# Side-chain replacements in a minibinder against Neorickettsia TsaE

The target is the tRNA threonylcarbamoyladenosine biosynthesis protein TsaE from Neorickettsia.

Target sequence: MEIKYALDEINQVARMIVSILNGKRTILLRGELGAGKTHLSAEIIRCLFVKMDLVVRSPTYSIVNIYRSDGYDIAHLDLYRVKSTEELYELGLQEILKNYFCLIEWPEVMKNSFINASEVLHITIAVIGDDKRILHLN

Starting binder sequence: NERAKRAIVEEGVGMWKFLMKSNDVPASEEVAEAIRKLLKKLVHGKISVEKYKKDGEEAVEKVYGGLKQAFEAFYVVKNMLVDALNQ

Modelled complex:
């Protein structure tokens, strides 16, 4: 599935993404630097919590940010700085994947052994203009 | 709650139009109105999810034929509604 959107349509994009999860527990989010991965991740988290006043911060330096609400726990990860599978084990990634809904930016370092393919939604953002993006969903 | 039901219906129609636009497919007002009527019936319990799906597919096919993007947009709206009704 391919979706073109303007940045001011991000809420509709996030609502659509949540509607197609169908029990999937993990989103793997790809795109070039500055494509808007954290912007989209924040909107998805707000939709999942039904809390539009939630402050979502980039996990680029913290690697993992945890968000908790009644009956819903989300791990927001950025693996850009993670260089090896050993570092993923040191993070406790397998336990995080087991216990949380996961939003993972820069997932390329992950091996398929970390994730059941049927539990994952793949998202890629490409820039097609100043305020225009194209989203690929699988 | 009638206000919530109206909001769900309008959000569904709006999402369908957004997805059609995002695929560069003109949004048919005939199909949009068919979806609106079906959503109204569904939120008021007058039809089943299966009847909603069948009649919506017929309305989409009548205007768009087998165009994959038109059916995918309709299925996204169905999923949104099922999630909202399970809340």
């Amino acid at each position: 599935m391919e979706i073109k959107y303007a940045l001011d349509e991000i809420n509709q994009v996030a609502r659509m993404i949540v509607s197609i999860l169908n029990g999937k527990r993990t989103i793997l989010l790809r795109g070039e630097l500055g494509a808007g991965k954290t912007h989209l991740s924040a909107e998805i988290i707000r939709c999942l919590f039904v809390k539009m006043d939630l402050v979502v911060r980039s996990p680029t330096y913290s690697i993992v940010n945890i968000y908790r609400s009644d009956g819903y726990d989300i791990a927001h990860l950025d693996l850009y700085r993670v260089k090896s599978t050993e570092e993923l084990y040191e993070l406790g990634l397998q336990e995080i994947l087991k216990n949380y809904f996961c939003l993972i930016e820069w997932p390329e370092v992950m091996k398929n052994s970390f994730i059941n393919a049927s539990e994952v939604l793949h998202i890629t953002i490409a820039v097609i203009g100043d305020d225009k993006r194209i989203l690929h969903l699988n | 709650n009638e206000r919530a039901k109206r909001a769900i219906v309008e959000e569904g129609v709006g999402m369908w139009k957004f997805l059609m636009k995002s695929n560069d497919v003109p949004a048919s007002e005939e199909v949009a109105e068919a979806i609106r009527k079906l959503l109204k019936k569904l939120v008021h319990g007058k039809i089943s999810v299966e009847k909603y799906k069948k009649d919506g597919e017929e309305a989409v096919e009548k205007v768009y034929g087998g165009l994959k993007q038109a059916f995918e947009a309709f299925y996204v709206v169905k999923n949104m509604l099922v999630d909202a009704l399970n809340q």

All structures and outcomes here are computed rather than measured, with each effect judged by comparing predicted interfaces.

## 1. F18I+K21M

The mutant F18I+K21M comes out far behind the starting design in the prediction. In the starting binder's first helix, Phe18 lies against target Ile3, Tyr5, Glu9, Gln12 and Val13, while Lys21 forms a salt bridge with target Glu9. The mutant cannot be placed reliably on the target. Losing the broad ring, the positive charge or both could be responsible.

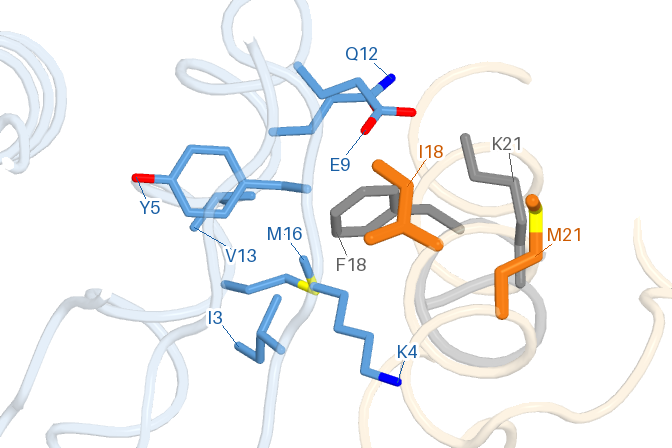
F18I+K21M near target Ile3, Tyr5, Glu9, Gln12 and Val13, with old side chains in gray, new ones in orange and target residues in blue. Only one of the repeated predictions is pictured each time, with dashes for its possible hydrogen bonds; the text counts only contacts that most of the models share.

## 2. L19G

L19G is computed to be unfavorable. Binder Leu19, in helix 1, only grazes target Ile3 and Met16, yet glycine leaves the binding mode uncertain. Glycine tends to destabilize helices and offers no nonpolar side chain, so the leucine may matter for local structure as well as contact.

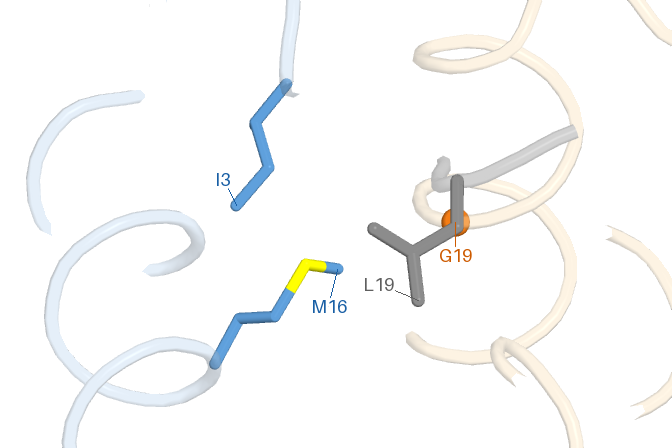
L19G beside target Ile3 and Met16.

## 3. E72I

E72I is predicted to be harmless, but brings no gain. In binder helix 4, glutamate and isoleucine alike make only marginal contact with target Met1. Exchanging the charge for a short, branched hydrophobic group is apparently not enough to engage this surface.

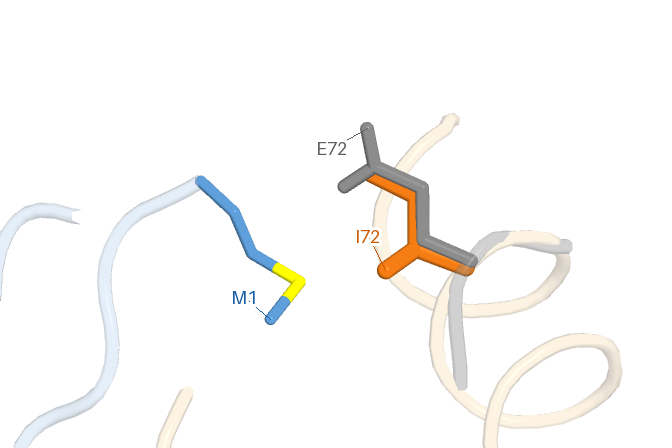
E72I next to target Met1.

## 4. E11V

The E11V mutant underperforms the incumbent in silico. Binder Glu11, in helix 1, forms a salt bridge with target Arg15. Valine cannot make that pairing and is less suited to a helix, either of which may explain why the mutant has no dependable modelled position.

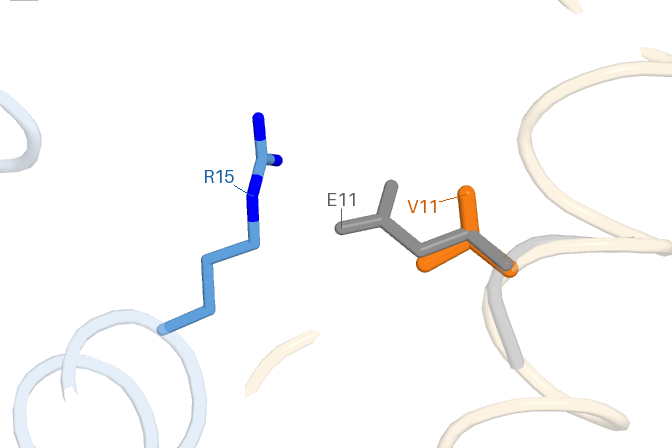
E11V near target Arg15, with the mutant laid onto the earlier design's pose.

## 5. N23H

N23H comes out level in the prediction, and the starting design remains the incumbent. Binder Asn23, at the end of helix 1, brushes target Glu2, whereas histidine hydrogen-bonds to that residue's backbone. Binder Ser22 also gains a main-chain hydrogen bond with target Lys4. The contacts do not explain why these additions bring no benefit.

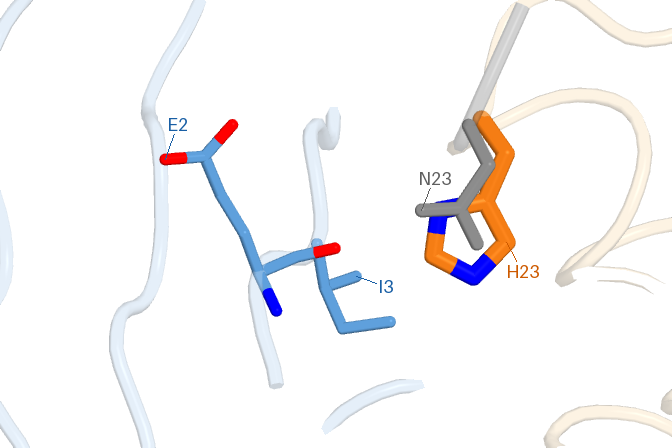
N23H alongside target Glu2 and Ile3.

## 6. E72F

E72F outperforms the incumbent in silico by a wide margin and is carried forward. Where binder Glu72 hardly reaches target Met1, phenylalanine settles against target Met1, Met16 and Ile20. Since isoleucine brings no gain here, the ring's reach and flat shape probably matter along with its hydrophobicity.

The surrounding interface adjusts too. Binder Leu19 closes onto target Met16, binder Ser22 gains a main-chain hydrogen bond with target Lys4, and binder Asn79 bonds to the backbone of target Ser19, a residue that binder Met80 no longer rests against.

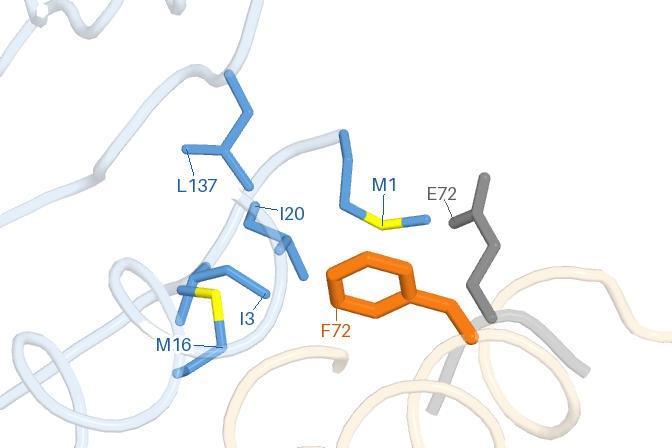
E72F among target Met1, Ile3, Met16, Ile20 and Leu137.

## 7. F72R+V76A

F72R+V76A is predicted to be very harmful. In the incumbent, binder Phe72 covers target Met1, Met16 and Ile20, and binder Val76, one turn along helix 4, also meets Met16. The mutant yields no trustworthy complex. A charge facing the nonpolar patch and a gap left by alanine are both plausible causes, and this pair does not separate them.

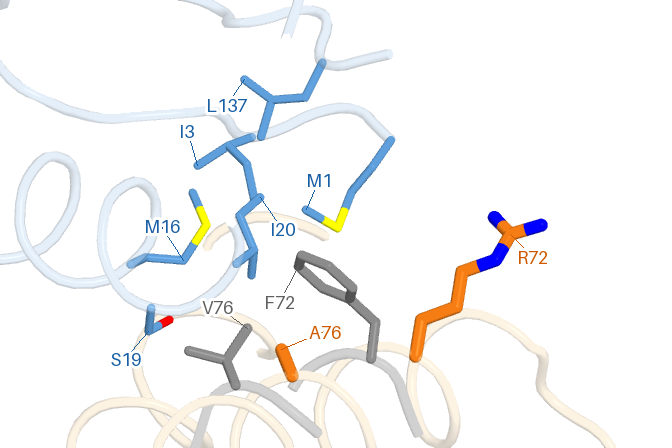
F72R+V76A with target Met1, Met16, Ser19, Ile20 and their neighbors.

## 8. F72Y

F72Y is computed to be strongly unfavorable. Tyrosine keeps the contact with target Met1 but loses Met16 and Ile20. Binder Leu19 also draws away from target Ile3, and binder Ser22 loses its main-chain bond with target Lys4. The only addition is a hydroxyl, which suggests that the patch lacks either the room or a polar partner for it.

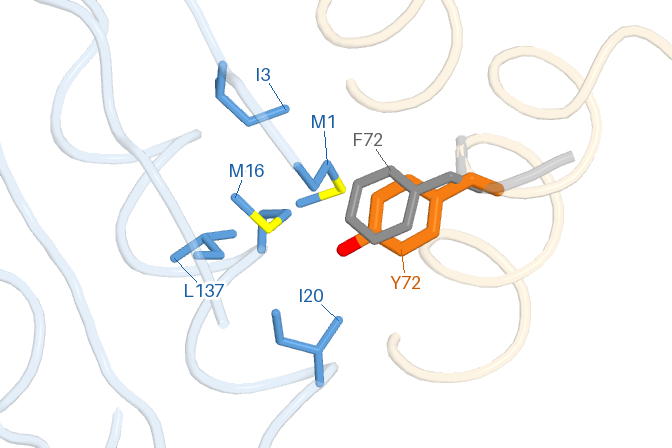
F72Y facing target Met1, Ile3, Met16, Ile20 and Leu137.

## 9. E11D+M15L

The mutant E11D+M15L falls far behind the incumbent in the prediction. Both replacements in binder helix 1 are conservative, but both shorten a side chain. Asp11 only skims target Arg15, where glutamate forms a salt bridge. Leu15 keeps methionine's contact with target Gln12 and loses the one with target Met16. Reach may matter at either position or at both.

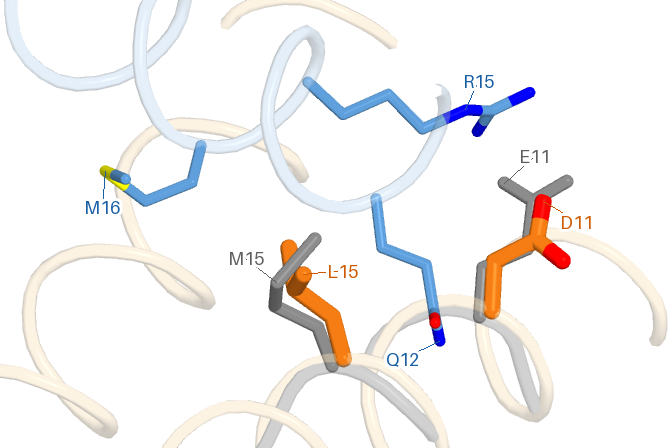
E11D+M15L opposite target Gln12, Arg15 and Met16.

## 10. M15S+V76M

In silico, M15S+V76M greatly underperforms the incumbent. Binder Met15 and Val76 approach target Met16 from different helices, and Met15 also lies along target Gln12. With both replaced, the binder's placement becomes uncertain. Serine may strip away needed nonpolar surface, while methionine may crowd a space that suits valine.

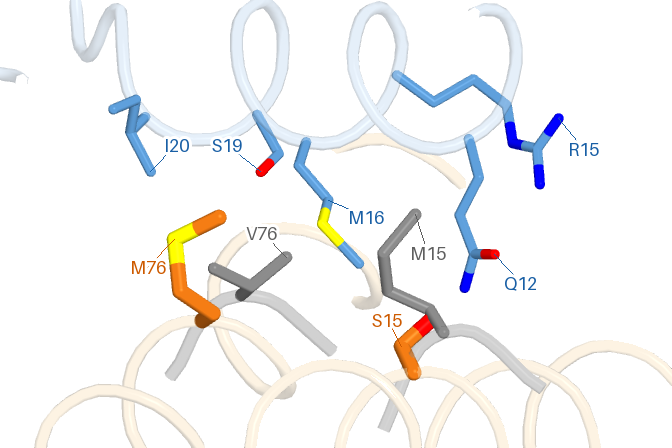
M15S+V76M around target Gln12, Arg15, Met16, Ser19 and Ile20.

## 11. L39S+D83R

L39S+D83R comes out ahead in the prediction, and both replacements join E72F in the incumbent. In binder helix 4, Asp83 has only a glancing contact with target Ser19, whereas the longer arginine rests against target Val18. Binder position 39, in helix 2, has no consistent target contact as either leucine or serine. Arg83 is therefore the more obvious explanation, but neither replacement is tested alone.

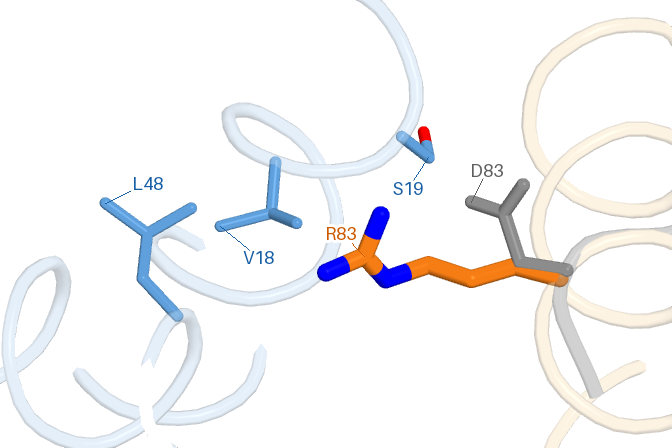
D83R near target Val18, Ser19 and Leu48.

## 12. M15L+S22N

Together, M15L+S22N are computed to be highly unfavorable. Binder Leu15 again keeps target Gln12 and loses Met16. Binder Ser22 touches target Lys4 and bonds to its backbone, while asparagine bonds to the backbones of target Glu2 and Lys4 and leans on Ile3.

Elsewhere, binder Gly14 gains a hydrogen bond to target Gln12, and binder Arg83 reaches target Leu48. However, binder Leu19 leaves target Ile3, binder Phe72 leaves target Met16, and the salt bridge from binder Asp24 to target Lys4 breaks. The new contacts seem not to repay these losses.

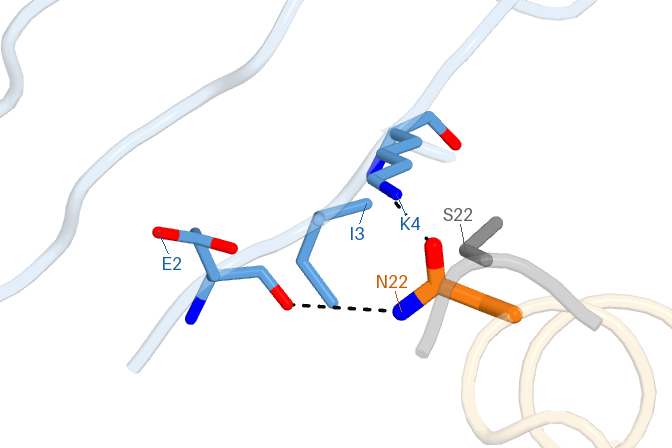
S22N beside target Glu2, Ile3 and Lys4.

## 13. N23M

N23M is predicted to be helpful and becomes part of the incumbent. Binder Asn23 sits loosely by target Met1, Glu2 and Ile3, whereas methionine fits against Met1 and Ile3. A flexible nonpolar chain likely suits these hydrophobic strand residues better than asparagine or the histidine tried earlier. Binder Tyr75 also gains contact with target Ile20, although binder Phe18 eases away from target Ile3 and Tyr5, and binder Ser22 lies less snugly against target Lys4.

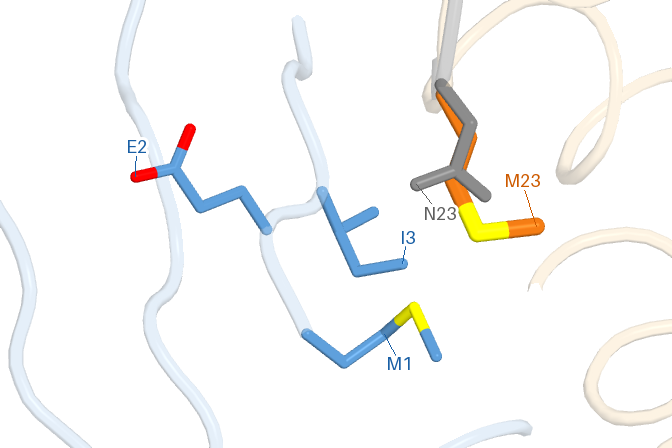
N23M alongside target Met1, Glu2 and Ile3.

## 14. F18H

F18H comes out far behind in the prediction. Histidine in binder helix 1 retains phenylalanine's contacts with target Glu9 and Gln12 but misses Val13. The salt bridge from binder Lys21 to target Glu9 disappears, as does the contact of binder Tyr75 with target Ile20. A smaller, more polar ring probably covers the hydrophobic part of this site poorly.

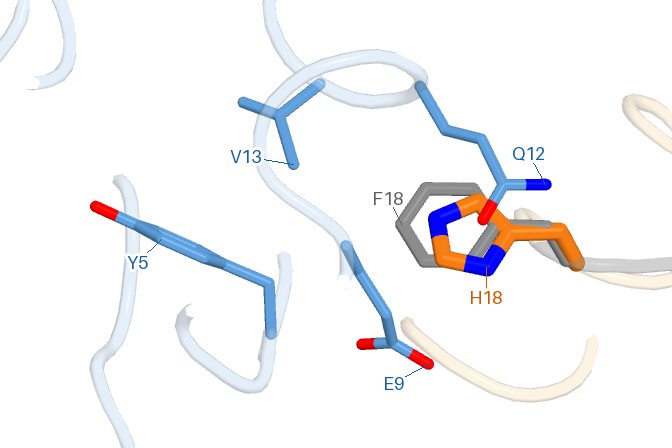
F18H among target Tyr5, Glu9, Gln12 and Val13.

## 15. E11Y+S22D

The pair E11Y+S22D is predicted to be severely harmful. In the incumbent, binder Glu11 pairs with target Arg15, and binder Ser22 hydrogen-bonds to the backbone of target Lys4. No reliable arrangement emerges for the mutant. Tyrosine lacks glutamate's charge, and aspartate cannot donate a hydrogen bond as the serine hydroxyl can, so either may contribute.

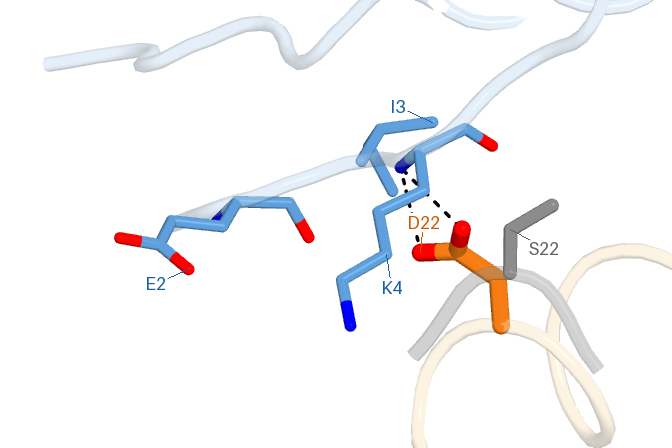
S22D next to target Glu2, Ile3 and Lys4.

## 16. Y75W

Y75W is computed to be neutral and is not retained. Binder Tyr75, in helix 4, leans on target Ile20, while tryptophan makes no lasting target contact. That this costs nothing evident suggests the tyrosine's contact is peripheral.

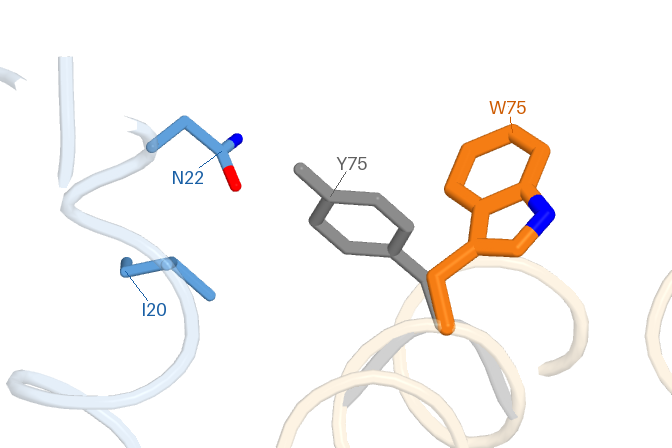
Y75W near target Ile20 and Asn22.

## 17. F18W

F18W performs on a par with the incumbent in silico, so phenylalanine stays. Tryptophan preserves the contacts with target Glu9, Gln12 and Val13, reaches target Ile3 and hydrogen-bonds to Glu9. Binder Asp24 gains contact with target Lys4, while binder Tyr75 leaves target Ile20. The site appears to accept either large aromatic, perhaps because both reach Val13, which histidine misses.

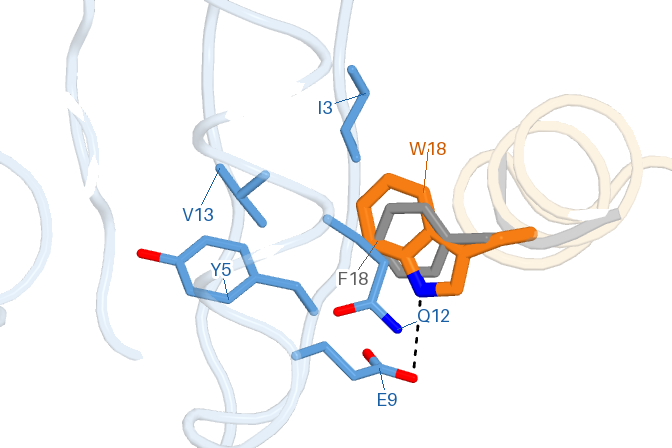
F18W facing target Ile3, Tyr5, Glu9, Gln12 and Val13.

## 18. M15L+F72M

With M15L+F72M, the binder underperforms the incumbent heavily in silico. Binder Phe72 now spans target Met1, Met16, Ile20 and Leu137, of which methionine keeps only Met1. Binder Leu15 holds target Gln12 but also gives up Met16.

Binder Phe18 regains target Ile3 and Tyr5, but binder Ser22, Met23 and Tyr75 lose interactions with target Lys4, Met1 and Ile20, respectively. Uncovering Met16 from two sides is a likely cause, though each replacement's share is unknown.

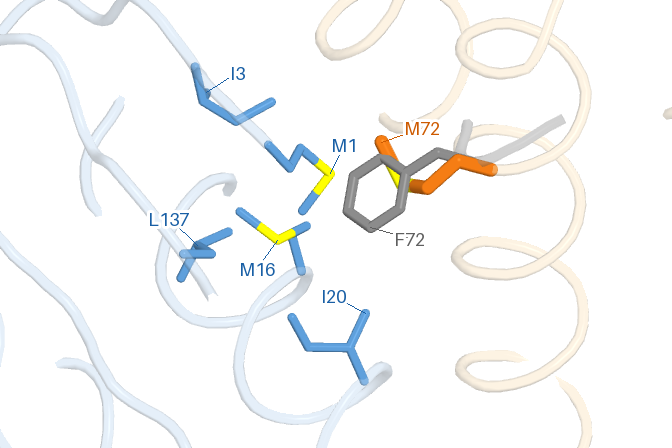
F72M among target Met1, Ile3, Met16, Ile20 and Leu137.

## 19. S22Q+F72Y

S22Q+F72Y is computed to be very unfavorable. Binder Gln22 touches target Lys4 without serine's hydrogen bonds to its backbone, and binder Tyr72 again keeps only target Met1. Binder Lys21 loses its salt bridge with target Glu9, and binder Tyr75 parts from target Ile20. F72Y alone is very harmful in the earlier prediction, so the cost of glutamine cannot be read from this pair.

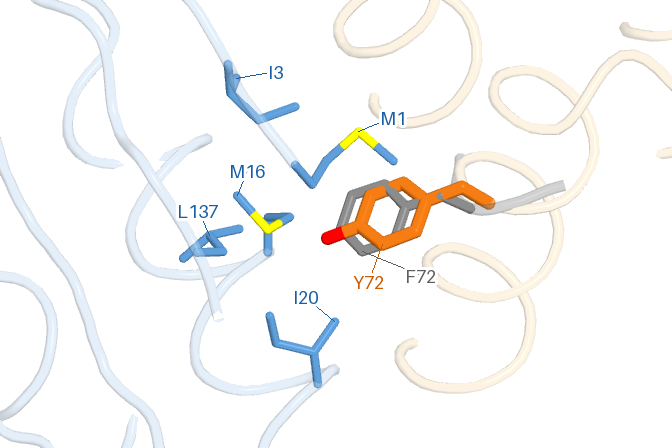
F72Y opposite target Met1, Ile3, Met16, Ile20 and Leu137.

## The final design and what the predictions favor

The best design is mutant 13, which carries N23M+L39S+E72F+D83R. It comes out far ahead of the starting design in the prediction, and its interface is modelled with confidence.

Final binder sequence: NERAKRAIVEEGVGMWKFLMKSMDVPASEEVAEAIRKLSKKLVHGKISVEKYKKDGEEAVEKVYGGLKQAFFAFYVVKNMLVRALNQ

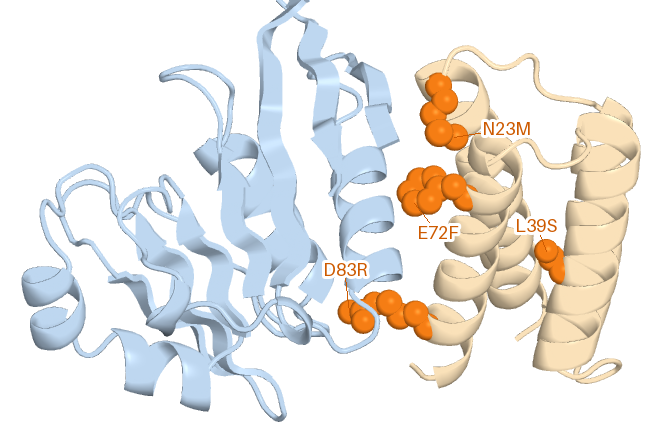
The whole final complex, with the target in pale blue, the binder in pale orange and the side chains that differ from the start as orange spheres.

Above all, the predictions favor nonpolar cover for the target patch formed by Met1, Met16, Ile20 and Leu137. Phenylalanine at binder position 72 supplies it best among the residues tried: isoleucine does no better than glutamate, and tyrosine falls far behind phenylalanine. Binder Met15, Leu19 and Val76 complete the cover of target Met16. Every mutant that replaces Met15 or Val76 fares much worse, although each also carries another replacement.

Along binder helix 1, the predictions favor phenylalanine or tryptophan at position 18, reaching target Val13, and methionine at 23, against target Met1 and Ile3. Serine is the safest choice at 22, where it bonds to the backbone of target Lys4, though its alternatives appear only in pairs. Binder Glu11, Lys21 and Asp24 complement the charges of target Arg15, Glu9 and Lys4, with the most direct evidence for Glu11. On helix 4, position 75 tolerates tryptophan, and Arg83 is favored in combination with Ser39 on helix 2.

The predictions argue against polar or charged groups at binder position 72, a smaller polar ring at 18, glycine at 19 and loss of the long acidic side chain at 11. They also give little reason to pursue extra hydrogen bonds, especially at the expense of nonpolar contact around target Met16.